# Side-chain edits in a minibinder against a plant Arf-GAP protein

The target is an Arf-GAP domain-containing protein from flowering plants (Mesangiospermae), and the sequence used may represent only one domain. The site combines a largely nonpolar helical surface with neighbouring loops and is contacted by a 65-residue helical minibinder.

Target sequence: MSGGHGDAGMASGKMAKLKELLQKSENRICADCSAPDPNWASANIGVFICVKCSGVHRSVGTHISKVMSVTLDKWSDDEIDSMVEVGGNSQANAIYEAFLPEGYRKPHPDSAQEERQKFIKSKYELQEFLEPSLRIVSNHPSDAGKQASNSHSASSKSEARLPQDCKLSN

Starting binder: PHLSEESIEKRYRLMRKLIRALREGLDYEEIKRIVAAGLASNDDAVVDRKIDEVERKIEEFLAAQ

Folding the sequences together gives this model.
């Protein structure tokens, strides 16, 4: 009998902790689009996300977001510990969305994939909404715009008074 | 000219520890000082070493709790 009894026992050592975390009110809404009752997660980032956002997370690569189903995948103790370490969607967003511009339009449950993808890439891959001094990112050649606009080292350039400082107007 | 996948994975591990440390009372200004020094670079080895350094300091804080 090669049934799942042994596998289920091995895989479920801390699953009660994961399920308990999911029941907190902050985790009953998707971290990215506020869709109700997310049952997917990014195990390395530490957020619970809806199925639509999970598809977008998958598209940015596993080294950025390791997408798992809370209900369908087997979770290791380390993966569960990572979720518990973050402590929930509100804790993650307090850092990842700390500098979200006022009036910025976050995706909502019905948002198109393109809008969803732009936001998720900005939030997690580019870390555009972190407090700038907390950002530890490489300045990739393909992301030259990001470095030019908001890197602390590039910020010394922006303090060089991009012409918008009215110095060039007259 | 890209960070390795391992270095990128370290970055997200560091973020989780940072979030936890802030929850456990790490001074936000102290974190900013630790992280900001030598932060953005096109040199992947510099970025990787900075990630290791910051993570070690955060782990010291967490171990003292």
């Amino acid at each position: 009998m090669s049934g799942g009894h042994g596998d289920a026992g091995m895989a479920s050592g801390k699953m009660a902790k994961l399920k308990e975390l999911l029941q907190k009110s902050e985790n009953r809404i998707c971290a990215d689009c506020s869709a109700p009752d997310p049952n997917w997660a990014s195990a390395n980032i530490g957020v619970f996300i809806c199925v639509k956002c999970s598809g977008v997370h998958r598209s940015v690569g596993t080294h950025i977001s390791k997408v798992m189903s809370v209900t369908l995948d087997k979770w290791s103790d380390d993966e569960i510990d990572s979720m518990v370490e973050v402590g929930g969607n509100s804790q993650a967003n307090a850092i990842y969305e700390a500098f979200l511009p006022e009036g910025y339009r976050k995706p909502h449950p019905d948002s198109a994939q393109e809008e969803r993808q732009k936001f998720i890439k900005s939030k997690y891959e580019l870390q555009e909404f972190l407090e700038p001094s907390l950002r530890i990112v490489s300045n990739h050649p393909s992301d030259a715009g990001k470095q030019a606009s908001n890197s602390h080292s590039a910020s010394s350039k922006s303090e060089a008074r991009l012409p918008q400082d009215c110095k060039l107007s007259n | 000219p890209h960070l390795s996948e391992e270095s990128i994975e370290k970055r997200y591990r560091l973020m989780r520890k940072l979030i936890r440390a802030l929850r456990e009372g790490l001074d936000y200004e102290e974190i900013k000082r630790i992280v900001a020094a030598g932060l953005a670079s096109n040199d992947d080895a510099v970025v990787d070493r900075k990630i290791d350094e910051v993570e070690r300091k955060i782990e010291e804080f967490l171990a003292a709790q």

All structures and changes in binding described here are computed, and none is measured. Each variant is built on and compared with the current lead, initially the starting binder. Edits always refer to binder residues.

## Ile19→Leu/Val35→Pro

This variant is predicted to bind much less strongly. In the first helix, Leu19 reaches target Ala92 but gives up Gln91 and Tyr96. In the second, Pro35 loses valine's packing against target Leu134 and Ile136, and the binder shifts. Proline lacks a backbone NH and may distort the helix, although either edit could be responsible.

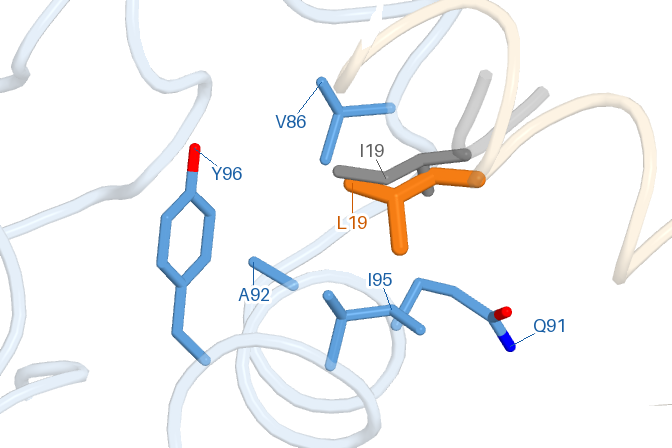
Ile19→Leu near target Val86, Gln91, Ala92, Ile95 and Tyr96, with the old side chain gray, the new one orange and target residues blue. These views use one predicted model apiece and draw its polar contacts as dashes; the discussion ignores those that don't recur across predictions.

## His2→Pro/Glu9→Ala

These edits are predicted to help binding, and the variant becomes the current lead. Ala9 drops glutamate's contact with target His63, while Pro2 only grazes target His140. Neither change explains the gain directly. The binder does reposition, bringing its Tyr12, Met15 and Lys32 against the target's Leu134–Val137 stretch.

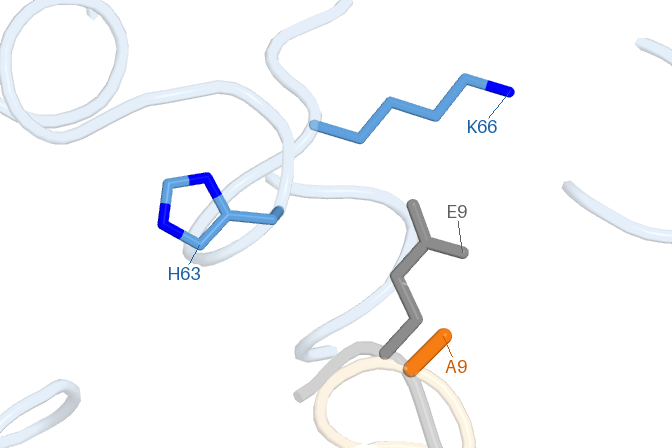
Glu9→Ala near target His63 and Lys66.

## Leu3→Lys/Arg16→Asp

In the calculations, this pair is a large loss for predicted binding. No reliable bound arrangement emerges. In the lead, Leu3 rests on target His140, and Arg16 hydrogen-bonds to target Ser82 and the Asn44 backbone while forming a salt bridge with Glu85. Aspartate could repel that glutamate, but its effect is not separated from that of Lys3.

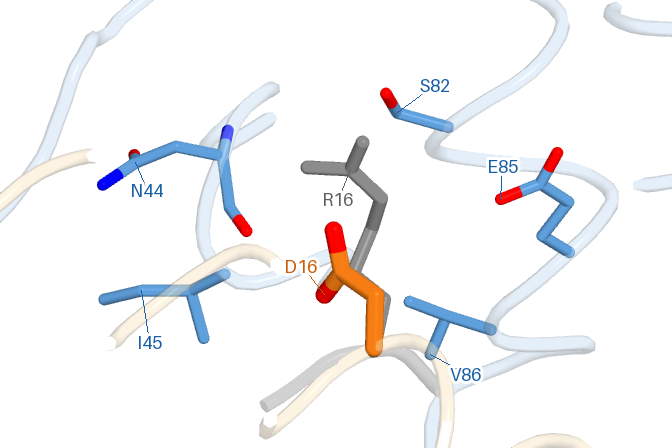
Arg16→Asp near target Asn44, Ile45, Ser82, Glu85 and Val86.

## Pro2→Ser/Tyr12→Arg

The variant is expected to bind less strongly. Arg12 keeps the hydrogen bond to the target's Tyr124 backbone and adds another to that of Ile64, but loses the ring's packing on Ile45 and Val137. Ser2 makes no lasting contact. Polar bonding may be a poor substitute for aromatic bulk among these nonpolar residues.

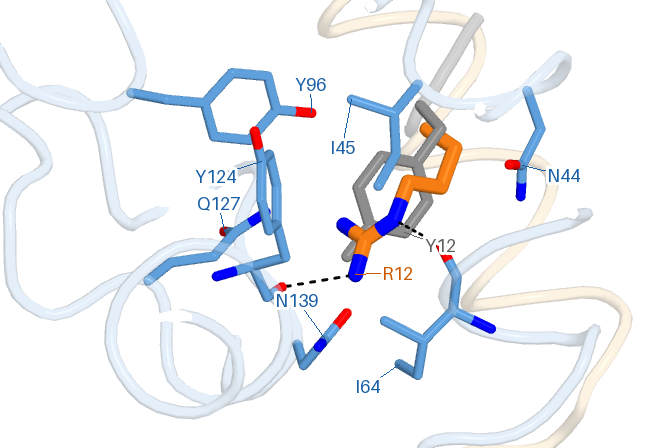
Tyr12→Arg near target Ile45, Ile64 and Tyr124.

## Arg11→Tyr/Asn42→Asp

Modelling indicates that these edits help binding, and both pass into the current lead. Tyr11 still packs against target Ile136, but trades arginine's bond to that residue's backbone for bonds to Gln127 and the Leu134 backbone. The loop residue Asp42 gains a hydrogen bond to target Ser138. The binder also shifts, so neither edit can be credited alone.

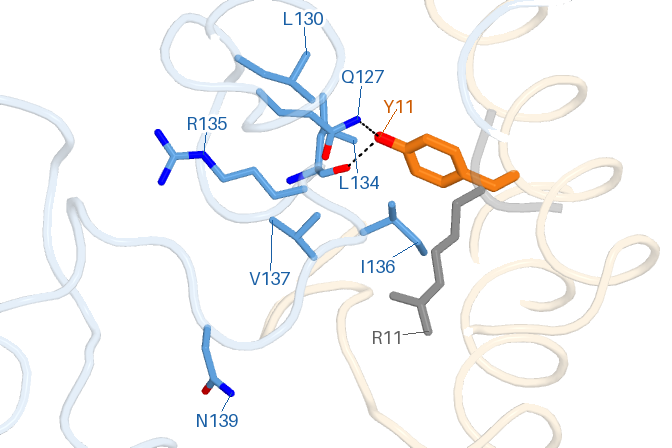
Arg11→Tyr near target Gln127, Leu134, Ile136 and Val137.

## Met15→Gln/Ile19→Leu

This combination is a large predicted loss for binding. Met15 lies against target Tyr96 and Leu130, whereas Gln15 only brushes Ile95 and Tyr96. Leu19 loses target Gln91 and Ala92. A polar amide and a differently branched side chain plausibly both fit this nonpolar surface less well.

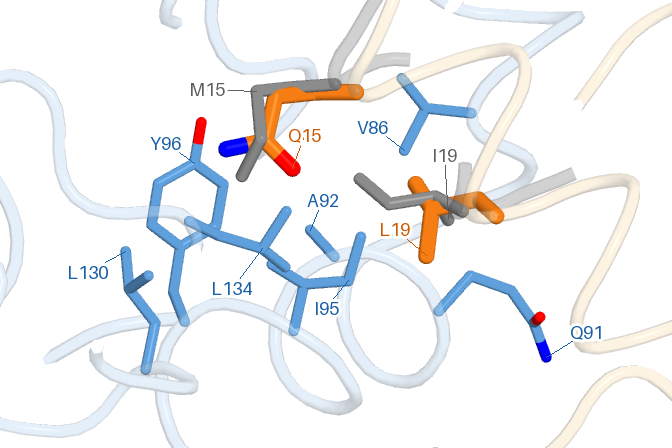
Met15→Gln and Ile19→Leu near target Val86, Gln91, Ala92, Ile95, Tyr96 and Leu130.

## Ile8→Glu/Met15→Trp

The variant is expected to bind far less strongly. It yields no dependable model of the complex, so new contacts cannot be assigned. Glutamate introduces charge where Ile8 packs on target His63, and a rigid indole may crowd the space that flexible Met15 occupies beside target Tyr96 and Leu130.

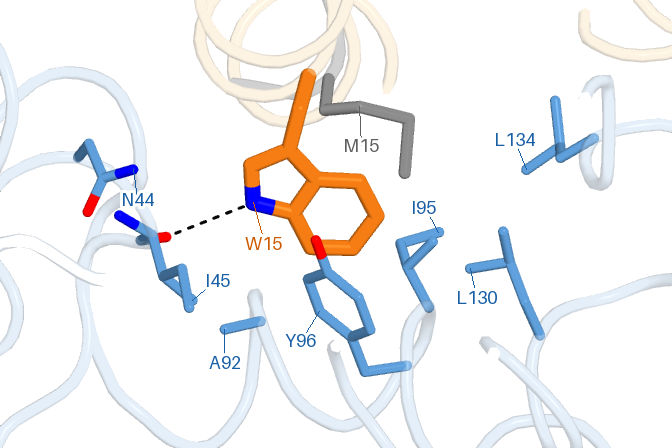
Met15→Trp near target Ile95, Tyr96, Leu130 and Leu134.

## Ile19→Val/Lys32→Tyr/Leu39→Arg

Together, these edits are computed to hurt binding severely. Val19 retains isoleucine's partners, and Tyr32 touches target Glu131 as lysine does. Arg39, however, loses leucine's packing on target Leu134 and its backbone hydrogen bond with Ser133. This points to position 39, although removing a positive charge beside target Glu131 could also contribute.

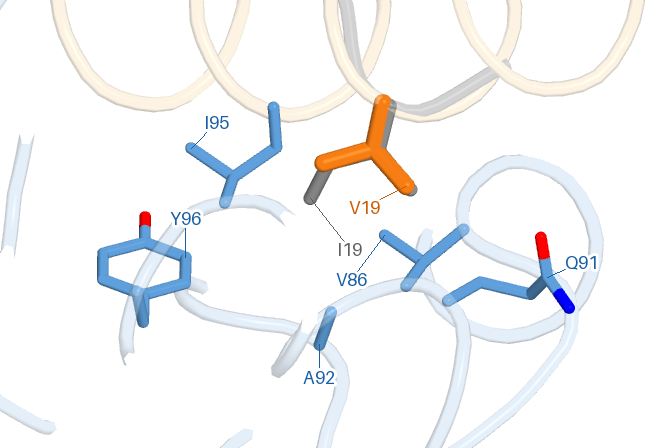
Ile19→Val near target Val86, Gln91, Ala92 and Ile95.

## Tyr11→Leu/Ser41→Asn

The predictions make this pair a loss for binding. Leu11 packs against target Ile136 and Val137 but cannot reproduce tyrosine's hydrogen bonds to Gln127 and Leu134. Asn41 loses a marginal contact with target Ser138. Position 11 may prefer a longer side chain with a polar end.

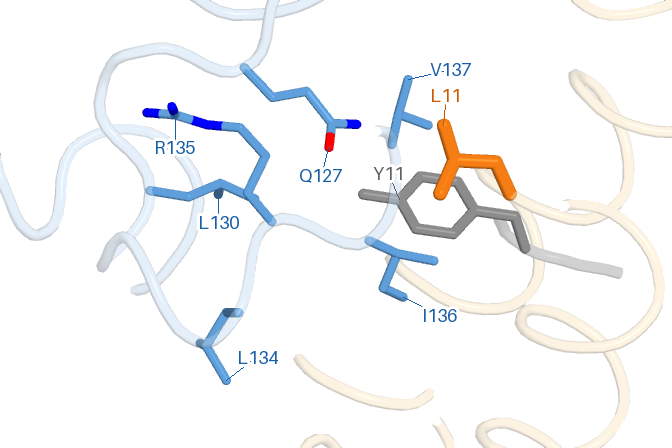
Tyr11→Leu near target Gln127, Leu134, Ile136 and Val137.

## Tyr11→Arg/Lys17→Met/Lys32→Arg

This variant is predicted to bind more strongly and becomes the current lead. The restored Arg11 keeps only the packing on target Ile136, so tyrosine's hydrogen bonds appear dispensable. Met17, like lysine, hardly meets target Glu85. Arg32 stays against target Glu131 while adding Leu134 packing and a hydrogen bond to Ser133. Its reach and guanidinium group offer a plausible, though not isolated, source of the gain.

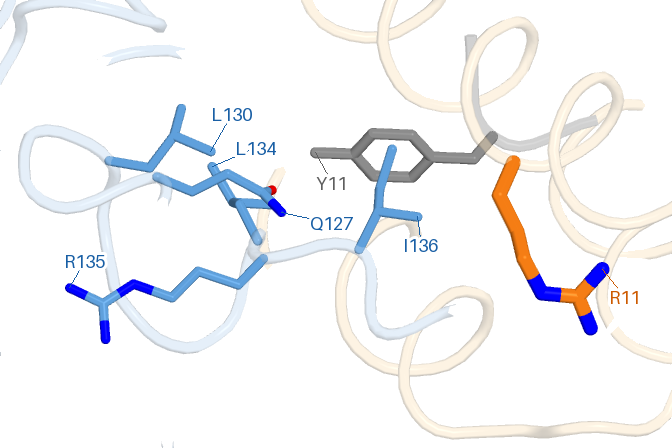
Tyr11→Arg near target Gln127, Leu134 and Ile136.

## Glu5→Thr/Ile19→Val

These edits are predicted neither to help nor to hurt binding appreciably, and the lead is retained. Thr5 drops faint contacts with target Thr62, His63 and His140. Val19 loses target Ala92 but holds Val86, Gln91 and Ile95. Valine shares isoleucine's β-branching, and its tolerance here suggests that the earlier Val19 variant suffers mainly from its other edits.

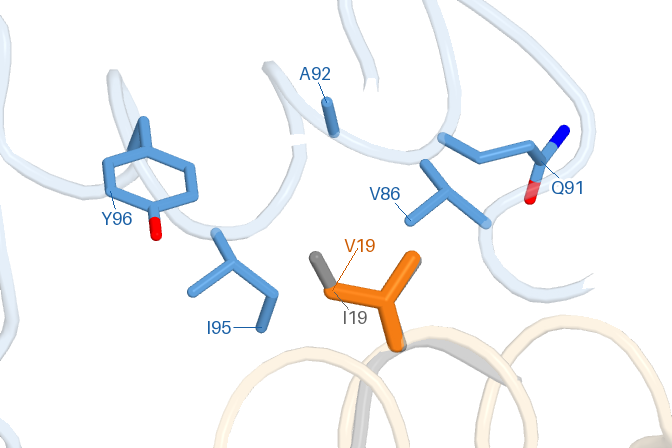
Ile19→Val near target Val86, Gln91, Ala92 and Ile95.

## Arg11→Tyr/Ile19→Met

As modelled, this pair is a loss for binding. Tyr11 regains its bonds to target Gln127 and Leu134, while unbranched Met19 exchanges target Gln91 for Tyr96. The binder moves, and its Ile8, Tyr12 and Met15 lose contacts along the target's Leu134–Ser138 stretch. The recovered hydrogen bonds apparently do not compensate.

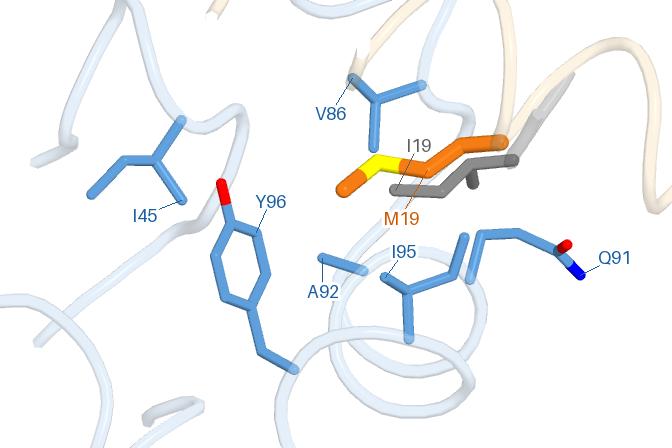
Ile19→Met near target Val86, Gln91, Ala92, Ile95 and Tyr96.

## Leu3→Arg/Arg16→Pro

The variant is expected to bind much less strongly. Arg3 loses leucine's packing and backbone hydrogen bond with target Ser138. Pro16 keeps only target Val86, giving up the polar network with Asn44, Ser82 and Glu85. Proline may also disturb the main binding helix.

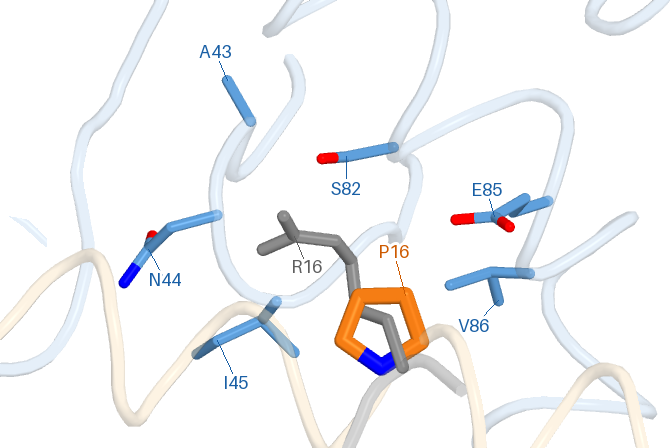
Arg16→Pro near target Asn44, Ser82, Glu85 and Val86.

## Arg32→Gln/Leu39→Ile

These edits leave computed binding essentially unchanged and are not carried forward. Gln32 loses target Glu131 but preserves the Ser133 hydrogen bond and Leu134 packing, suggesting that charge is not essential here. Ile39 covers target Leu134 and Ile136 as leucine does, consistent with a preference for an aliphatic side chain.

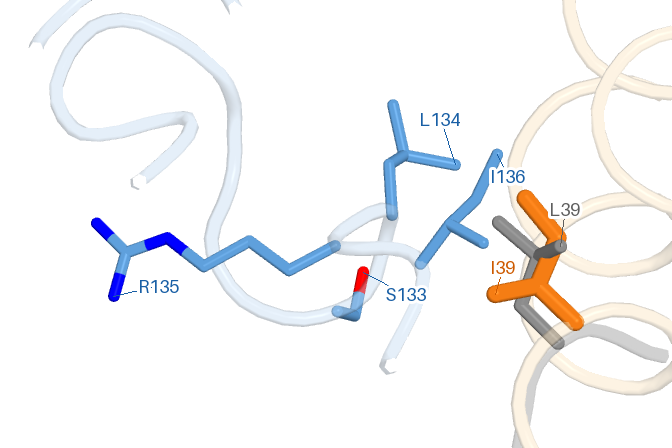
Leu39→Ile near target Ser133, Leu134, Arg135 and Ile136.

## Arg16→Tyr/Val35→Ile

This combination is a large loss for predicted binding. Tyr16 hydrogen-bonds to the target backbone at Asn44 and Ile45 but loses Ser82 and Glu85, while Ile35 keeps valine's contact with target Leu134. Binder Ile8, Tyr12 and Met15 also lose packing, so the added bulk may unsettle the first helix.

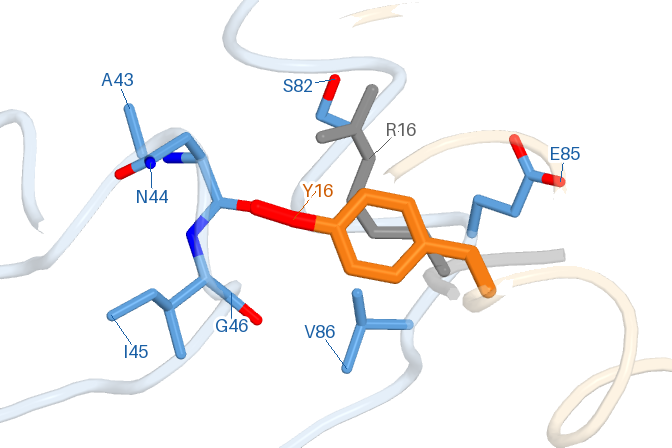
Arg16→Tyr near target Asn44, Ile45, Ser82, Glu85 and Val86.

## Glu5→Leu/Arg16→Asn

The variant is predicted to bind about as strongly as the current lead, which is retained. Asn16 keeps the target's Asn44 backbone bond and Val86 contact but loses Ser82 and Glu85. Binder Arg13 takes over the Glu85 salt bridge, and Leu5 packs against target His63 and His140. Arg16 therefore seems replaceable, perhaps because these new contacts compensate.

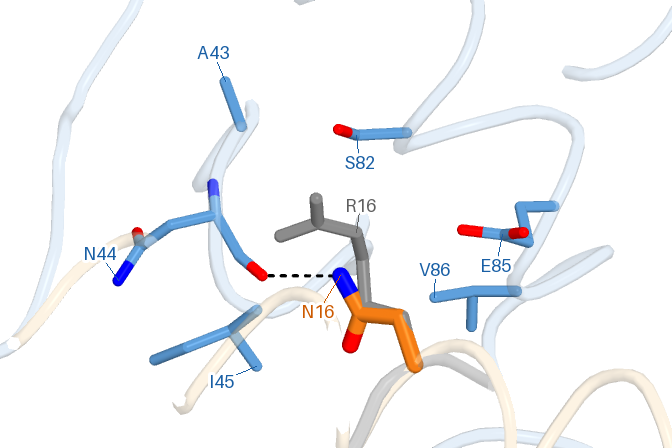
Arg16→Asn near target Asn44, Ser82, Glu85 and Val86.

## Final design and preferences of the site

The best design carries His2→Pro/Glu9→Ala/Lys17→Met/Lys32→Arg/Asn42→Asp, with position 11 back at arginine. Its interface is modelled with confidence, and it is predicted to bind far better than the starting binder.

Final binder: PPLSEESIAKRYRLMRMLIRALREGLDYEEIRRIVAAGLASDDDAVVDRKIDEVERKIEEFLAAQ

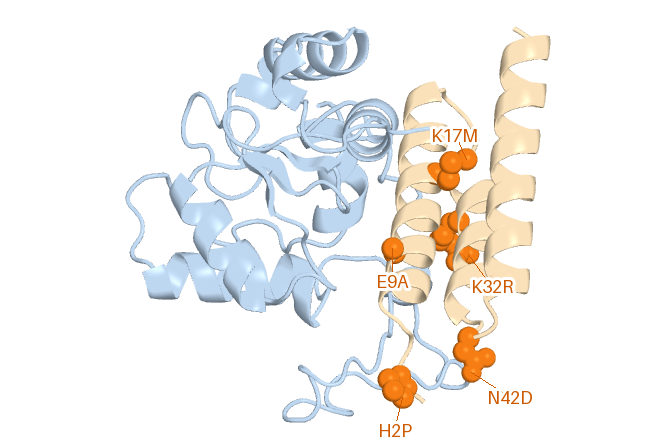
The final complex, with the target pale blue, the binder pale orange and side chains that differ from the start shown as orange spheres.

Because every variant combines edits, preferences at single positions remain inferences. The predictions favor a nonpolar face on the first helix: aromatic Tyr12 against target Ile45 and Ile64, flexible Met15 against target Tyr96 and Leu130, and β-branched isoleucine or valine at position 19 against target Val86 and Ile95. Beside this face, Arg16 suits target Asn44, Ser82 and Glu85, with asparagine tolerated in a variant where Arg13 supplies the salt bridge.

Along the target's Ser133–Ser138 loop, the predictions favor Leu3, arginine or tyrosine at position 11 depending on context, a long hydrogen-bonding side chain at 32, Val35, and leucine or isoleucine at 39. They disfavor variants with proline in the contacting helices, charge at positions 3, 8, 12 or 39, glutamine or tryptophan at 15, aspartate or tyrosine at 16, and leucine or methionine at 19.